A glutamate near the N-terminus of the target, a bacterial YheU family protein, lay between two heavy-chain arginines in the starting model of its complex with an antibody Fv. Every effect on binding described here was a computational prediction, as was every structure, and none was measured.

Target: MMDIPYTEISEEALKAIIQEYITREGTEYGIKEYSFEQKIEQIKQQLLKGDIKINFDDETQTCNLVPNR

Starting Fv: VH: QVQLQQSGPRLVRPSQTLSLTCAISGDSISISGVSWSWIRQSPSRGLEWLGRTFYLGLWINDYAVSVKSRITVNPDTSRNQFTLQLNSVTPEDTALYYCARRPILSNAPLFGAFDYWGQGTLVTVSS VL: QSALTQPASVSGSPGQSITISCTGTSSDVGRYNYFNWYQQHPDKAPKVLLYEVSKRPSGVSSRFSGSKSGNTASLTISGLQAEDQADYHCSSFAKDAQIVFGGGTKLTVL

The predicted pose of the binder on its target:
């Protein structure tokens, strides 16, 4: 489990990471009536606030959005 | 030990594409927690980062604003190498080109620094 | 123009201490969070001297030290030696995953 600093990720790359995560976790994340772009923006705001962080799971080879403790 | 070995032509004509290859030994190109960059050096502009590729479950590319419209950096996992393609070159693209590795995990040794460099390839752009 | 400003040259005598500055301009986004320093001898690739402002990699002499005040990082070389004659580059990263270098400083040991 490897924490990637938010500041290492460009805006375009962050969008791609969030998009892949939402697609993989679709029914479990956010309110379903929101557009895909609205979900991405909500996640970006949580990252900026420091409520969540980007973690790479080397065993599953996936990027995940996890609570920041 | 990680080693980066560069190859590619040293003379390119204006308007053509500059192409260079960086072969990696001692690491996998898809190893998580590091990124793979192209950097060039010229007397007029010094060191200039051009772009990178790295793997975090998907391949990520980032490019310097100054060249973003002309550059592509491609990983090749089967050959454990990555390439630079810079389109529409002019004599101002004449430089010594390096590939380099950079750790991106916040607690890693040498985080944020280019810790391994290729040997350099002087590329001249002229008629 | 480089987003990081270094003096073009500095000089010192053997045994002295010298300091090389590297200054970024502030912006409204997280530029200049960390500074790295590289030493480059003629015809060689740059070599990491310091990362994260002041951390020394294994094998780098304790004569090299770093500090930061505001948007200015400083590399200090104590006990100057002839082999320290080289170019010195600072770097940092800025918004949107942009990596920037200073213009470089040529150190002459007199």
């Amino acid at each position: 489990m490897m924490d990637i600093p938010y500041t290492e990720i460009s805006e375009e790359a962050l969008k791609a990471i969030i998009q892949e995560y939402i697609t993989r976790e679709g029914t479990e994340y956010g309110i379903k009536e929101y557009s895909f772009e609205q979900k991405i923006e909500q996640i970006k705001q949580q990252l900026l606030k420091g409520d969540i962080k980007i973690n790479f799971d080397d065993e599953t080879q996936t990027c995940n959005l996890v609570p920041n403790r | 030990q990680v080693q980066l070995q560069q190859s590619g032509p040293r003379l390119v004509r204006p308007s053509q594409t500059l192409s260079l290859t960086c072969a990696i030994s001692g690491d996998s190109i898809s190893i998580s927690g590091v990124s793979w960059s192209w950097i060039r050096q010229s007397p007029s502009r010094g060191l200039e980062w051009l772009g990178r590729t790295f793997y975090l479950g998907l391949w990520i590319n980032d490019y310097a604003v100054s060249v973003k419209s002309r550059i592509t950096v491609n990983p090749d996992t089967s050959r454990n190498q990555f390439t630079l393609q810079l389109n529409s070159v002019t004599p101002e693209d004449t430089a010594l080109y390096y590939c380099a590795r950079r750790p991106i995990l916040s607690n890693a040794p040498l985080f944020g620094a280019f810790d391994y460099w290729g040997q350099g390839t002087l590329v001249t752009v002229s008629s | 123009q480089s987003a990081l400003t270094q003096p073009a040259s500095v000089s010192g005598s053997p045994g002295q201490s010298i300091t090389i500055s590297c200054t970024g301009t502030s912006s409204d986004v997280g530029r200049y969070n960390y500074f790295n320093w590289y030493q480059q001898h003629p015809d060689k690739a740059p070599k990491v001297l310091l990362y994260e402002v002041s951390k020394r990699p294994s094998g780098v002499s304790s004569r090299f030290s770093g500090s930061k005040s505001g948007n200015t990082a400083s590399l200090t070389i104590s006990g100057l030696q002839a082999e320290d004659q080289a170019d010195y580059h600072c770097s940092s990263f800025a918004k949107d995953a942009q990596i920037v270098f200073g213009g470089g400083t040529k150190l002459t040991v007199l």

Binder residues carry H: or L: for the heavy or light chain, while target residues, such as that glutamate, E8, have no prefix. Numbering is sequential along each chain. Each mutant was built on and compared with the reference, the best design up to that point.

H:R102Y replaced the CDR-H3 arginine that formed a salt bridge with E8. Introducing it lowered the predicted affinity. The tyrosine hydrogen-bonded to E8, but H:I104 lost its packing there and H:L58 came away from A16. A neutral hydrogen bond was probably a poor substitute for the charge pair.

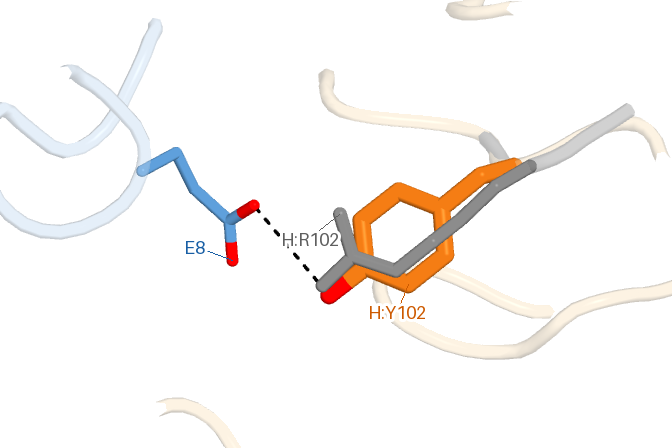
H:R102Y beside E8, with the old side chain in gray, the new one in orange and the target in blue. In every panel, a dashed line is a polar contact in that particular model; the text counts only contacts that most of the models share.

H:L105N changed a CDR-H3 leucine that rested against M2. The modelled complex was likely tighter, and this mutant became the reference. Asparagine still touched M2, and neighbouring H:S106 gained hydrogen bonds to the D3 backbone, although the contact of H:L58 with A16 and the H:K68 salt bridge to E12 were lost. A small polar residue may have let the loop settle along the target strand.

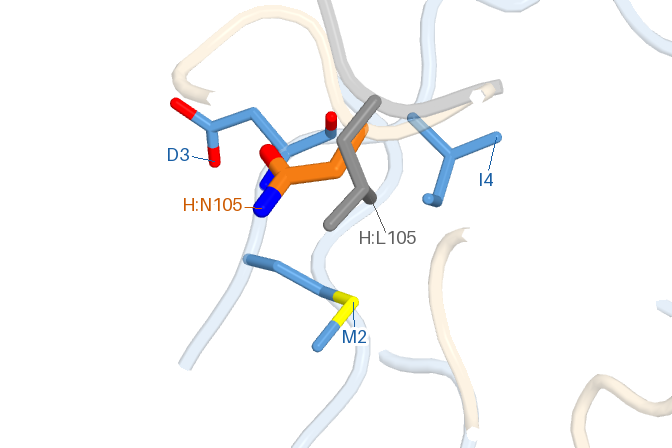
H:L105N with target residues M2, D3 and I4.

H:L58Y and H:R102G came together, altering a CDR-H2 leucine that only grazed A16 and I17 and the arginine paired with E8. In the prediction, this mutant looked like a worse binder than the reference. The tyrosine lay against A16 and I17 and hydrogen-bonded to their backbone, but glycine made no lasting contact, and H:R52 also lost its salt bridge to E8. Leaving that charge unpaired probably outweighed any gain, though the mutations were not separated.

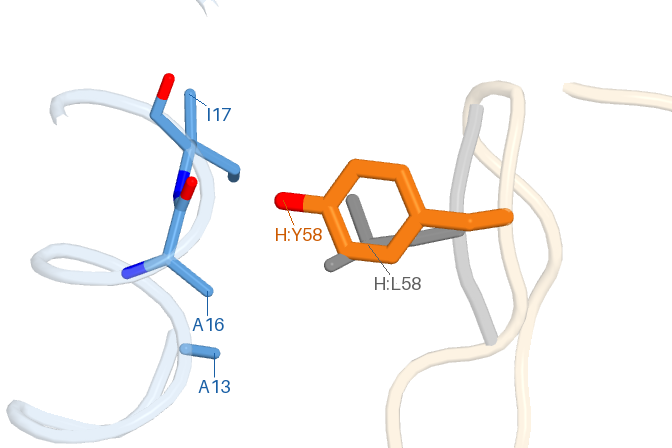
H:L58Y near A13, A16 and I17.

H:S32D replaced a CDR-H1 serine that sat against M2 and F56 and hydrogen-bonded to D58. The mutation reduced the computed affinity. Aspartate kept the packing but lost the hydrogen bond and brought its negative charge close to D58. This partly hydrophobic spot seemed ill suited to a larger, charged side chain.

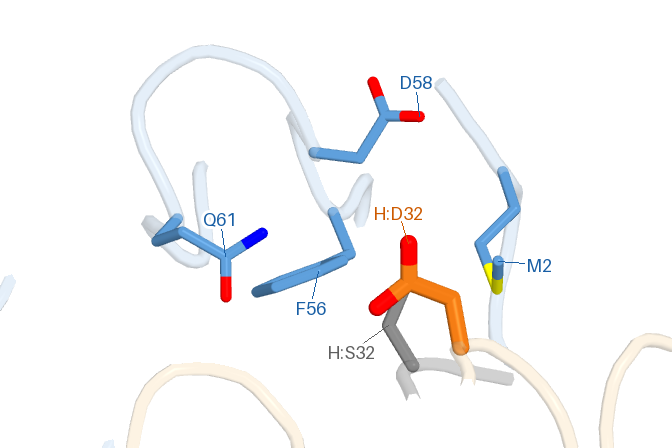
H:S32D among M2, F56, D58 and Q61.

H:G33R, at a CDR-H1 glycine in faint contact with M2, was combined with H:R102E, at the CDR-H3 partner of E8. The complex was predicted to be far looser than with the reference. The binder could not be placed reliably, so contacts offered no explanation. Repulsion between the new glutamate and E8 was plausible, as was crowding by the new arginine.

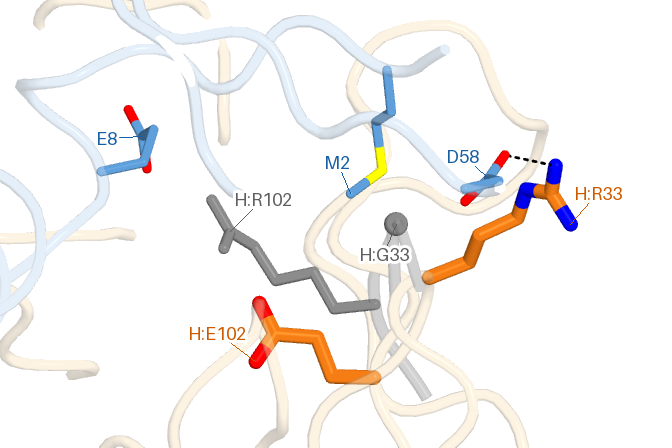
H:G33R and H:R102E with M2, E8 and D58.

H:S32P and H:S106T changed the serine bonded to D58 and the CDR-H3 serine that held the D3 backbone and touched P5. As modelled, the mutant looked neither better nor worse than the reference, which was retained. The packing and the main-chain bond to D3 survived, while the side-chain bonds to D58 and the D3 backbone disappeared. Those bonds may have contributed little.

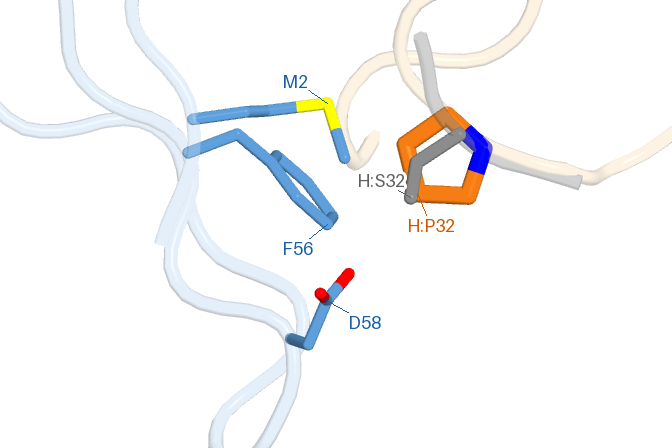
H:S32P beside M2, F56 and D58.

H:R102Y was tried again, now removing the arginine's salt bridge to E8 in the presence of H:L105N. Introducing it lowered the expected affinity. This time the tyrosine scarcely reached E8, and a new hydrogen bond from L:Y34 to T7 apparently did not compensate. The result again suggested that E8 favored a positive partner here.

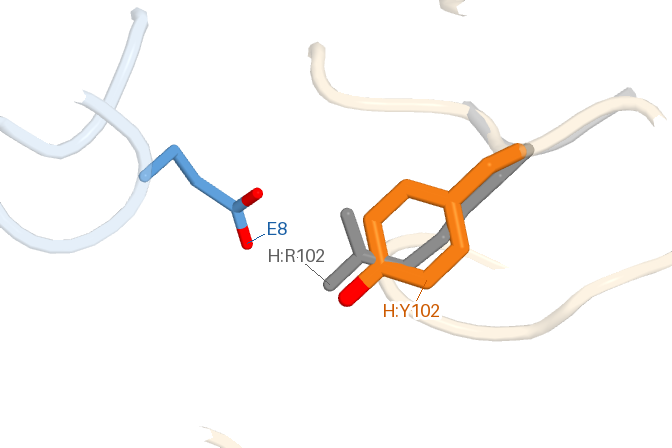
H:R102Y and target residue E8.

H:R52Y was paired with H:F111Y. The CDR-H2 arginine had engaged both the carboxylate and the backbone of E8, and the CDR-H3 phenylalanine had lain against P5 and E8. The computed complex was likely much looser. H:Y52 kept the backbone bond and H:Y111 added a hydrogen bond to E8, but the salt bridge was gone, as was a bond from H:S106 to D3. The lost charge was a likely cause, although either tyrosine could have contributed.

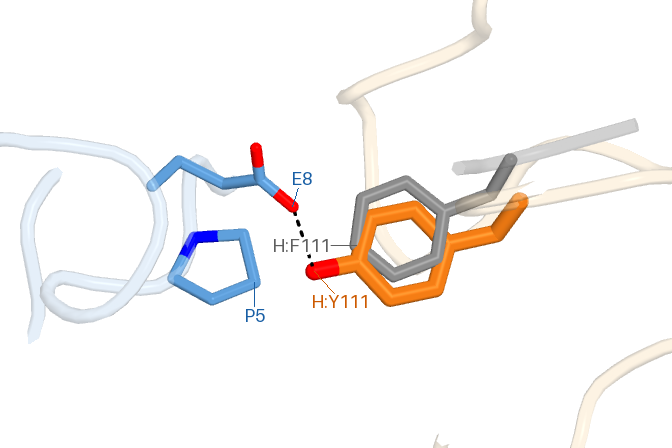
H:F111Y against P5 and E8.

L:F93L changed a CDR-L3 phenylalanine in contact with T7 and E8. The mutant looked like a better binder in the prediction and became the reference, with H:L105N retained. Leucine kept the same contacts, while L:Y34 in CDR-L1 now pressed against T7 and hydrogen-bonded to it. The smaller side chain probably let T7 approach the light chain more closely.

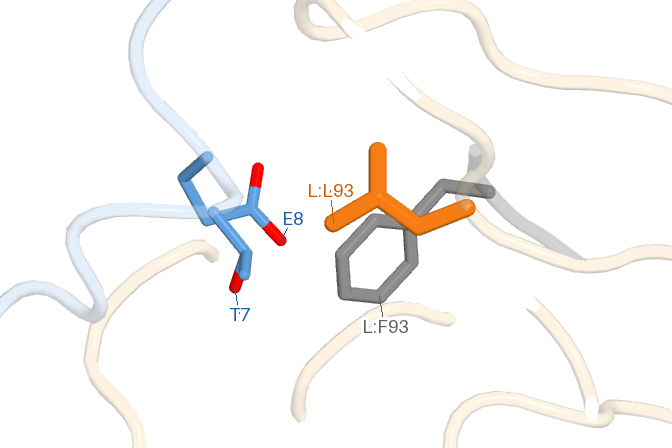
L:F93L next to T7 and E8.

H:N105D put a charge on the residue lying against M2. It left the predicted affinity about the same and was not kept. Aspartate stayed on M2 and bonded to the D3 backbone, and H:N107 also gained a bond to D3, while H:S32 lost its bond to D58. Either small polar residue seemed to suit the position.

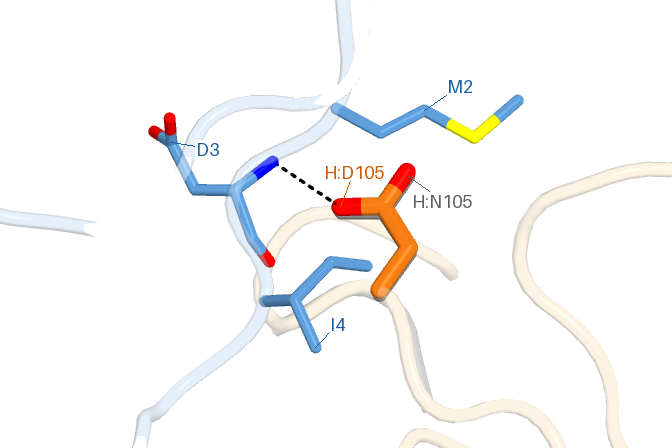
H:N105D alongside M2, D3 and I4.

H:Y55L replaced a CDR-H2 tyrosine that only brushed F56 and Q61. The modelled complex was likely no different in strength, so the tyrosine stayed. Leucine found no consistent contact, and H:F54 slipped off I9. In this reference, the position probably had little to lose.

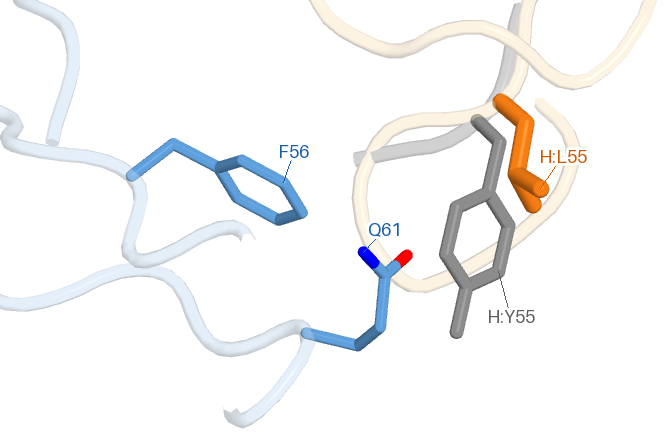
H:Y55L near F56 and Q61.

L:D96K reversed the charge of a CDR-L3 aspartate that touched S10 and hydrogen-bonded to the E11 backbone. The mutant was predicted to be a worse binder than the reference. Lysine did not settle on the target, despite the glutamates nearby. Backbone amides at the start of a helix favor an acceptor such as aspartate, which probably explained the loss.

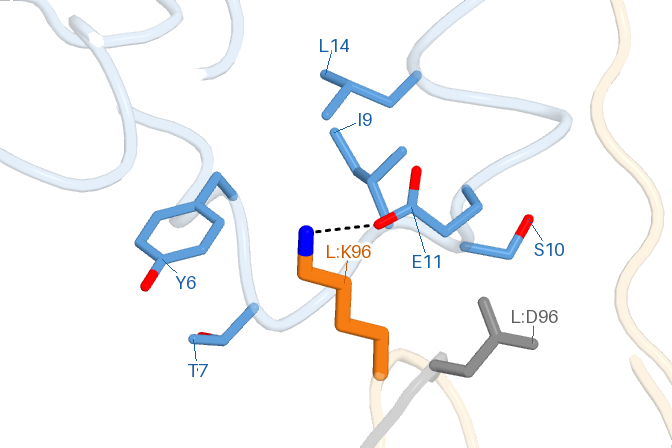
L:D96K with nearby target residues, including S10 and E11.

H:R52Q removed the arginine that held E8 by both side chain and backbone. Introducing it lowered the computed affinity. Glutamine hardly reached E8, and H:F54 lost its contact with I9. This single mutation suggested that the length and charge of arginine mattered here.

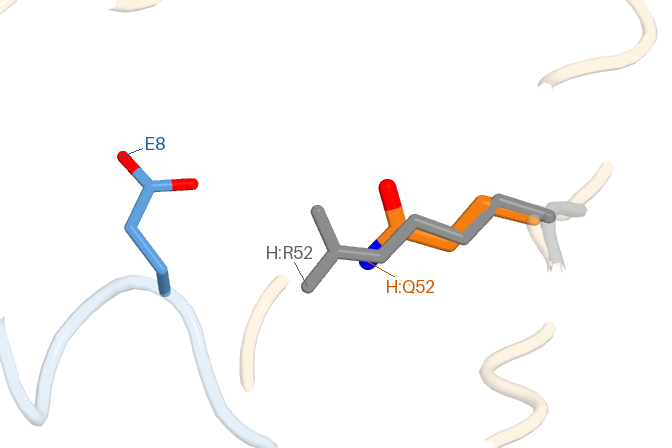
H:R52Q beside E8.

H:S32R exchanged the serine next to M2, F56 and D58 for a long, basic residue. The predicted complex was likely looser than with the reference. Arginine kept the packing and even formed a salt bridge with D58, so the contacts did not explain the result. Since both charges had fared poorly, bulk or the cost of shielding a charge from water may have been responsible.

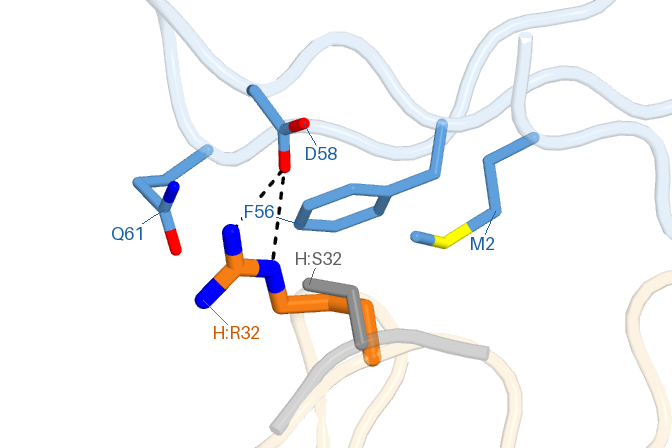
H:S32R among M2, F56, D58 and Q61.

H:L56P altered the CDR-H2 leucine nestled among I4, F56 and C63. In the prediction, the mutant looked like a far worse binder. Proline made only glancing contact with those residues, and H:I104 came away from I4. The hydrophobic patch probably needed the reach of leucine, and proline may also have distorted the loop.

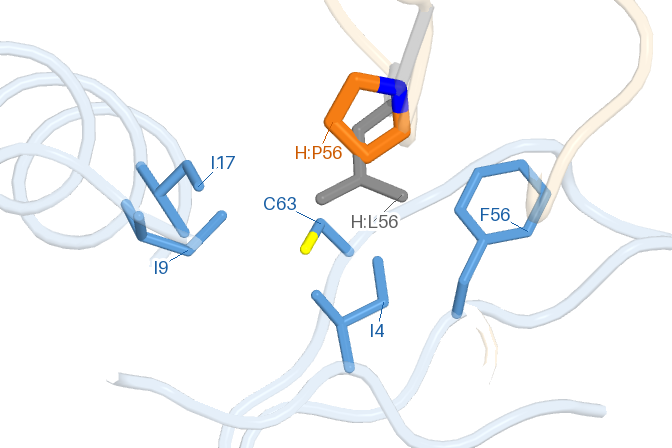
H:L56P with I4, I9, I17, F56 and C63.

H:L56P was then combined with L:Y34R, changing the same leucine and the tyrosine that touched and hydrogen-bonded to T7. Introducing the pair lowered the predicted affinity. Proline again only skimmed the patch, while the arginine kept the bond to T7 and formed a salt bridge with E8. H:K68 regained E12, but H:S32, H:I104 and L:L93 lost contacts. The drop was smaller than with proline alone, so the added positive charge may have compensated in part.

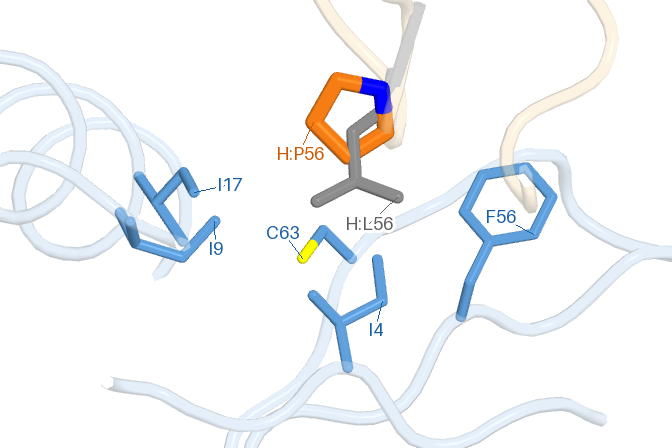
H:L56P in the double mutant, with I4, I9, I17, F56 and C63.

H:S32G and H:S106E replaced the serine contacting M2, F56 and D58 and the serine contacting P5 and the D3 backbone. The modelled complex was likely tighter, and both mutations entered the reference. Glycine made little contact, but H:Y55 now lay against F56 and Q61. Glutamate kept the main-chain bond to D3 and packed along D3 and P5 despite the like charge, and H:N105 gained a bond to the D3 backbone. The loops may have seated more closely, though neither mutation was tested alone.

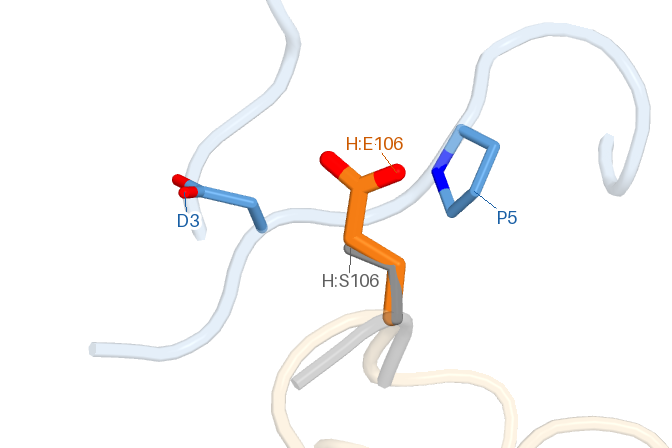
H:S106E alongside D3 and P5.

H:Y55F and H:I104V trimmed the tyrosine on F56 and Q61 and the CDR-H3 isoleucine on I4 and E8. As computed, the mutant looked neither better nor worse as a binder, and it was not carried forward. Phenylalanine preserved the ring's contacts, whereas valine no longer reached I4. H:F54, H:L56 and H:L58 lost touch with I9, C63 and I17, respectively. The contacts did not explain why this cost so little.

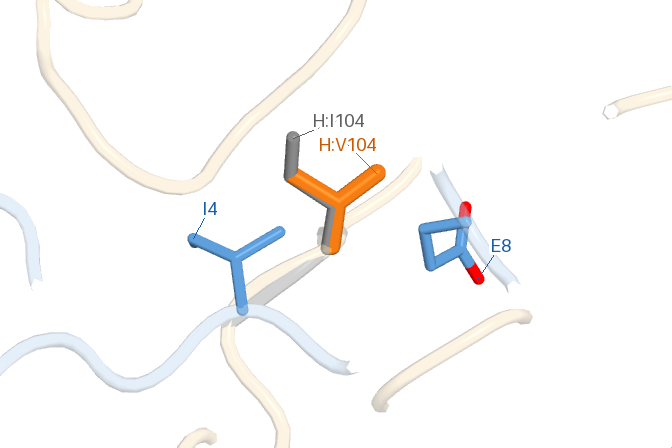
H:I104V near I4 and E8.

The best design overall carried H:S32G, H:L105N, H:S106E and L:F93L. It was predicted to bind far better than the starting Fv, with a confidently modelled interface.

Final Fv: VH: QVQLQQSGPRLVRPSQTLSLTCAISGDSISIGGVSWSWIRQSPSRGLEWLGRTFYLGLWINDYAVSVKSRITVNPDTSRNQFTLQLNSVTPEDTALYYCARRPINENAPLFGAFDYWGQGTLVTVSS VL: QSALTQPASVSGSPGQSITISCTGTSSDVGRYNYFNWYQQHPDKAPKVLLYEVSKRPSGVSSRFSGSKSGNTASLTISGLQAEDQADYHCSSLAKDAQIVFGGGTKLTVL

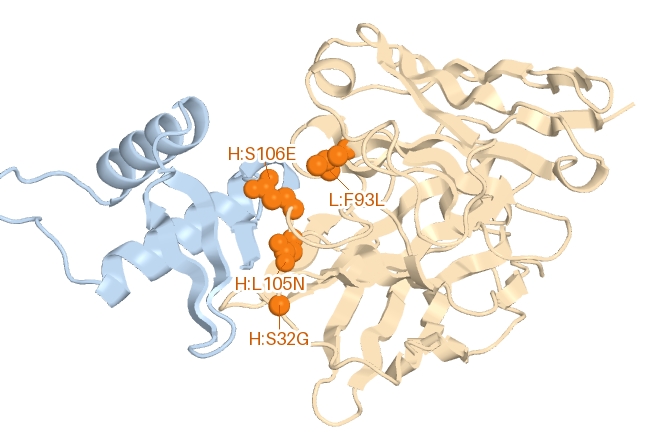
The whole final complex, with the target in pale blue, the binder in pale orange and side chains that differ from the start as orange spheres.

For this target, the predictions favored arginines at H:52 and H:102 to pair with E8, a hydrophobic leucine at H:56 to cover I4, F56 and C63, and an acceptor such as aspartate at L:96 for the E11 backbone. Around these anchors, they favored a small polar residue at H:105, with CDR-H3 bonded along the D3 backbone, and leucine over phenylalanine at L:93 beside T7. Glycine at H:32 and glutamate at H:106 were favored as a pair, while H:55 tolerated some change. The predictions argued against replacing either arginine at E8, and against proline at H:56, lysine at L:96 or a charge of either sign at H:32.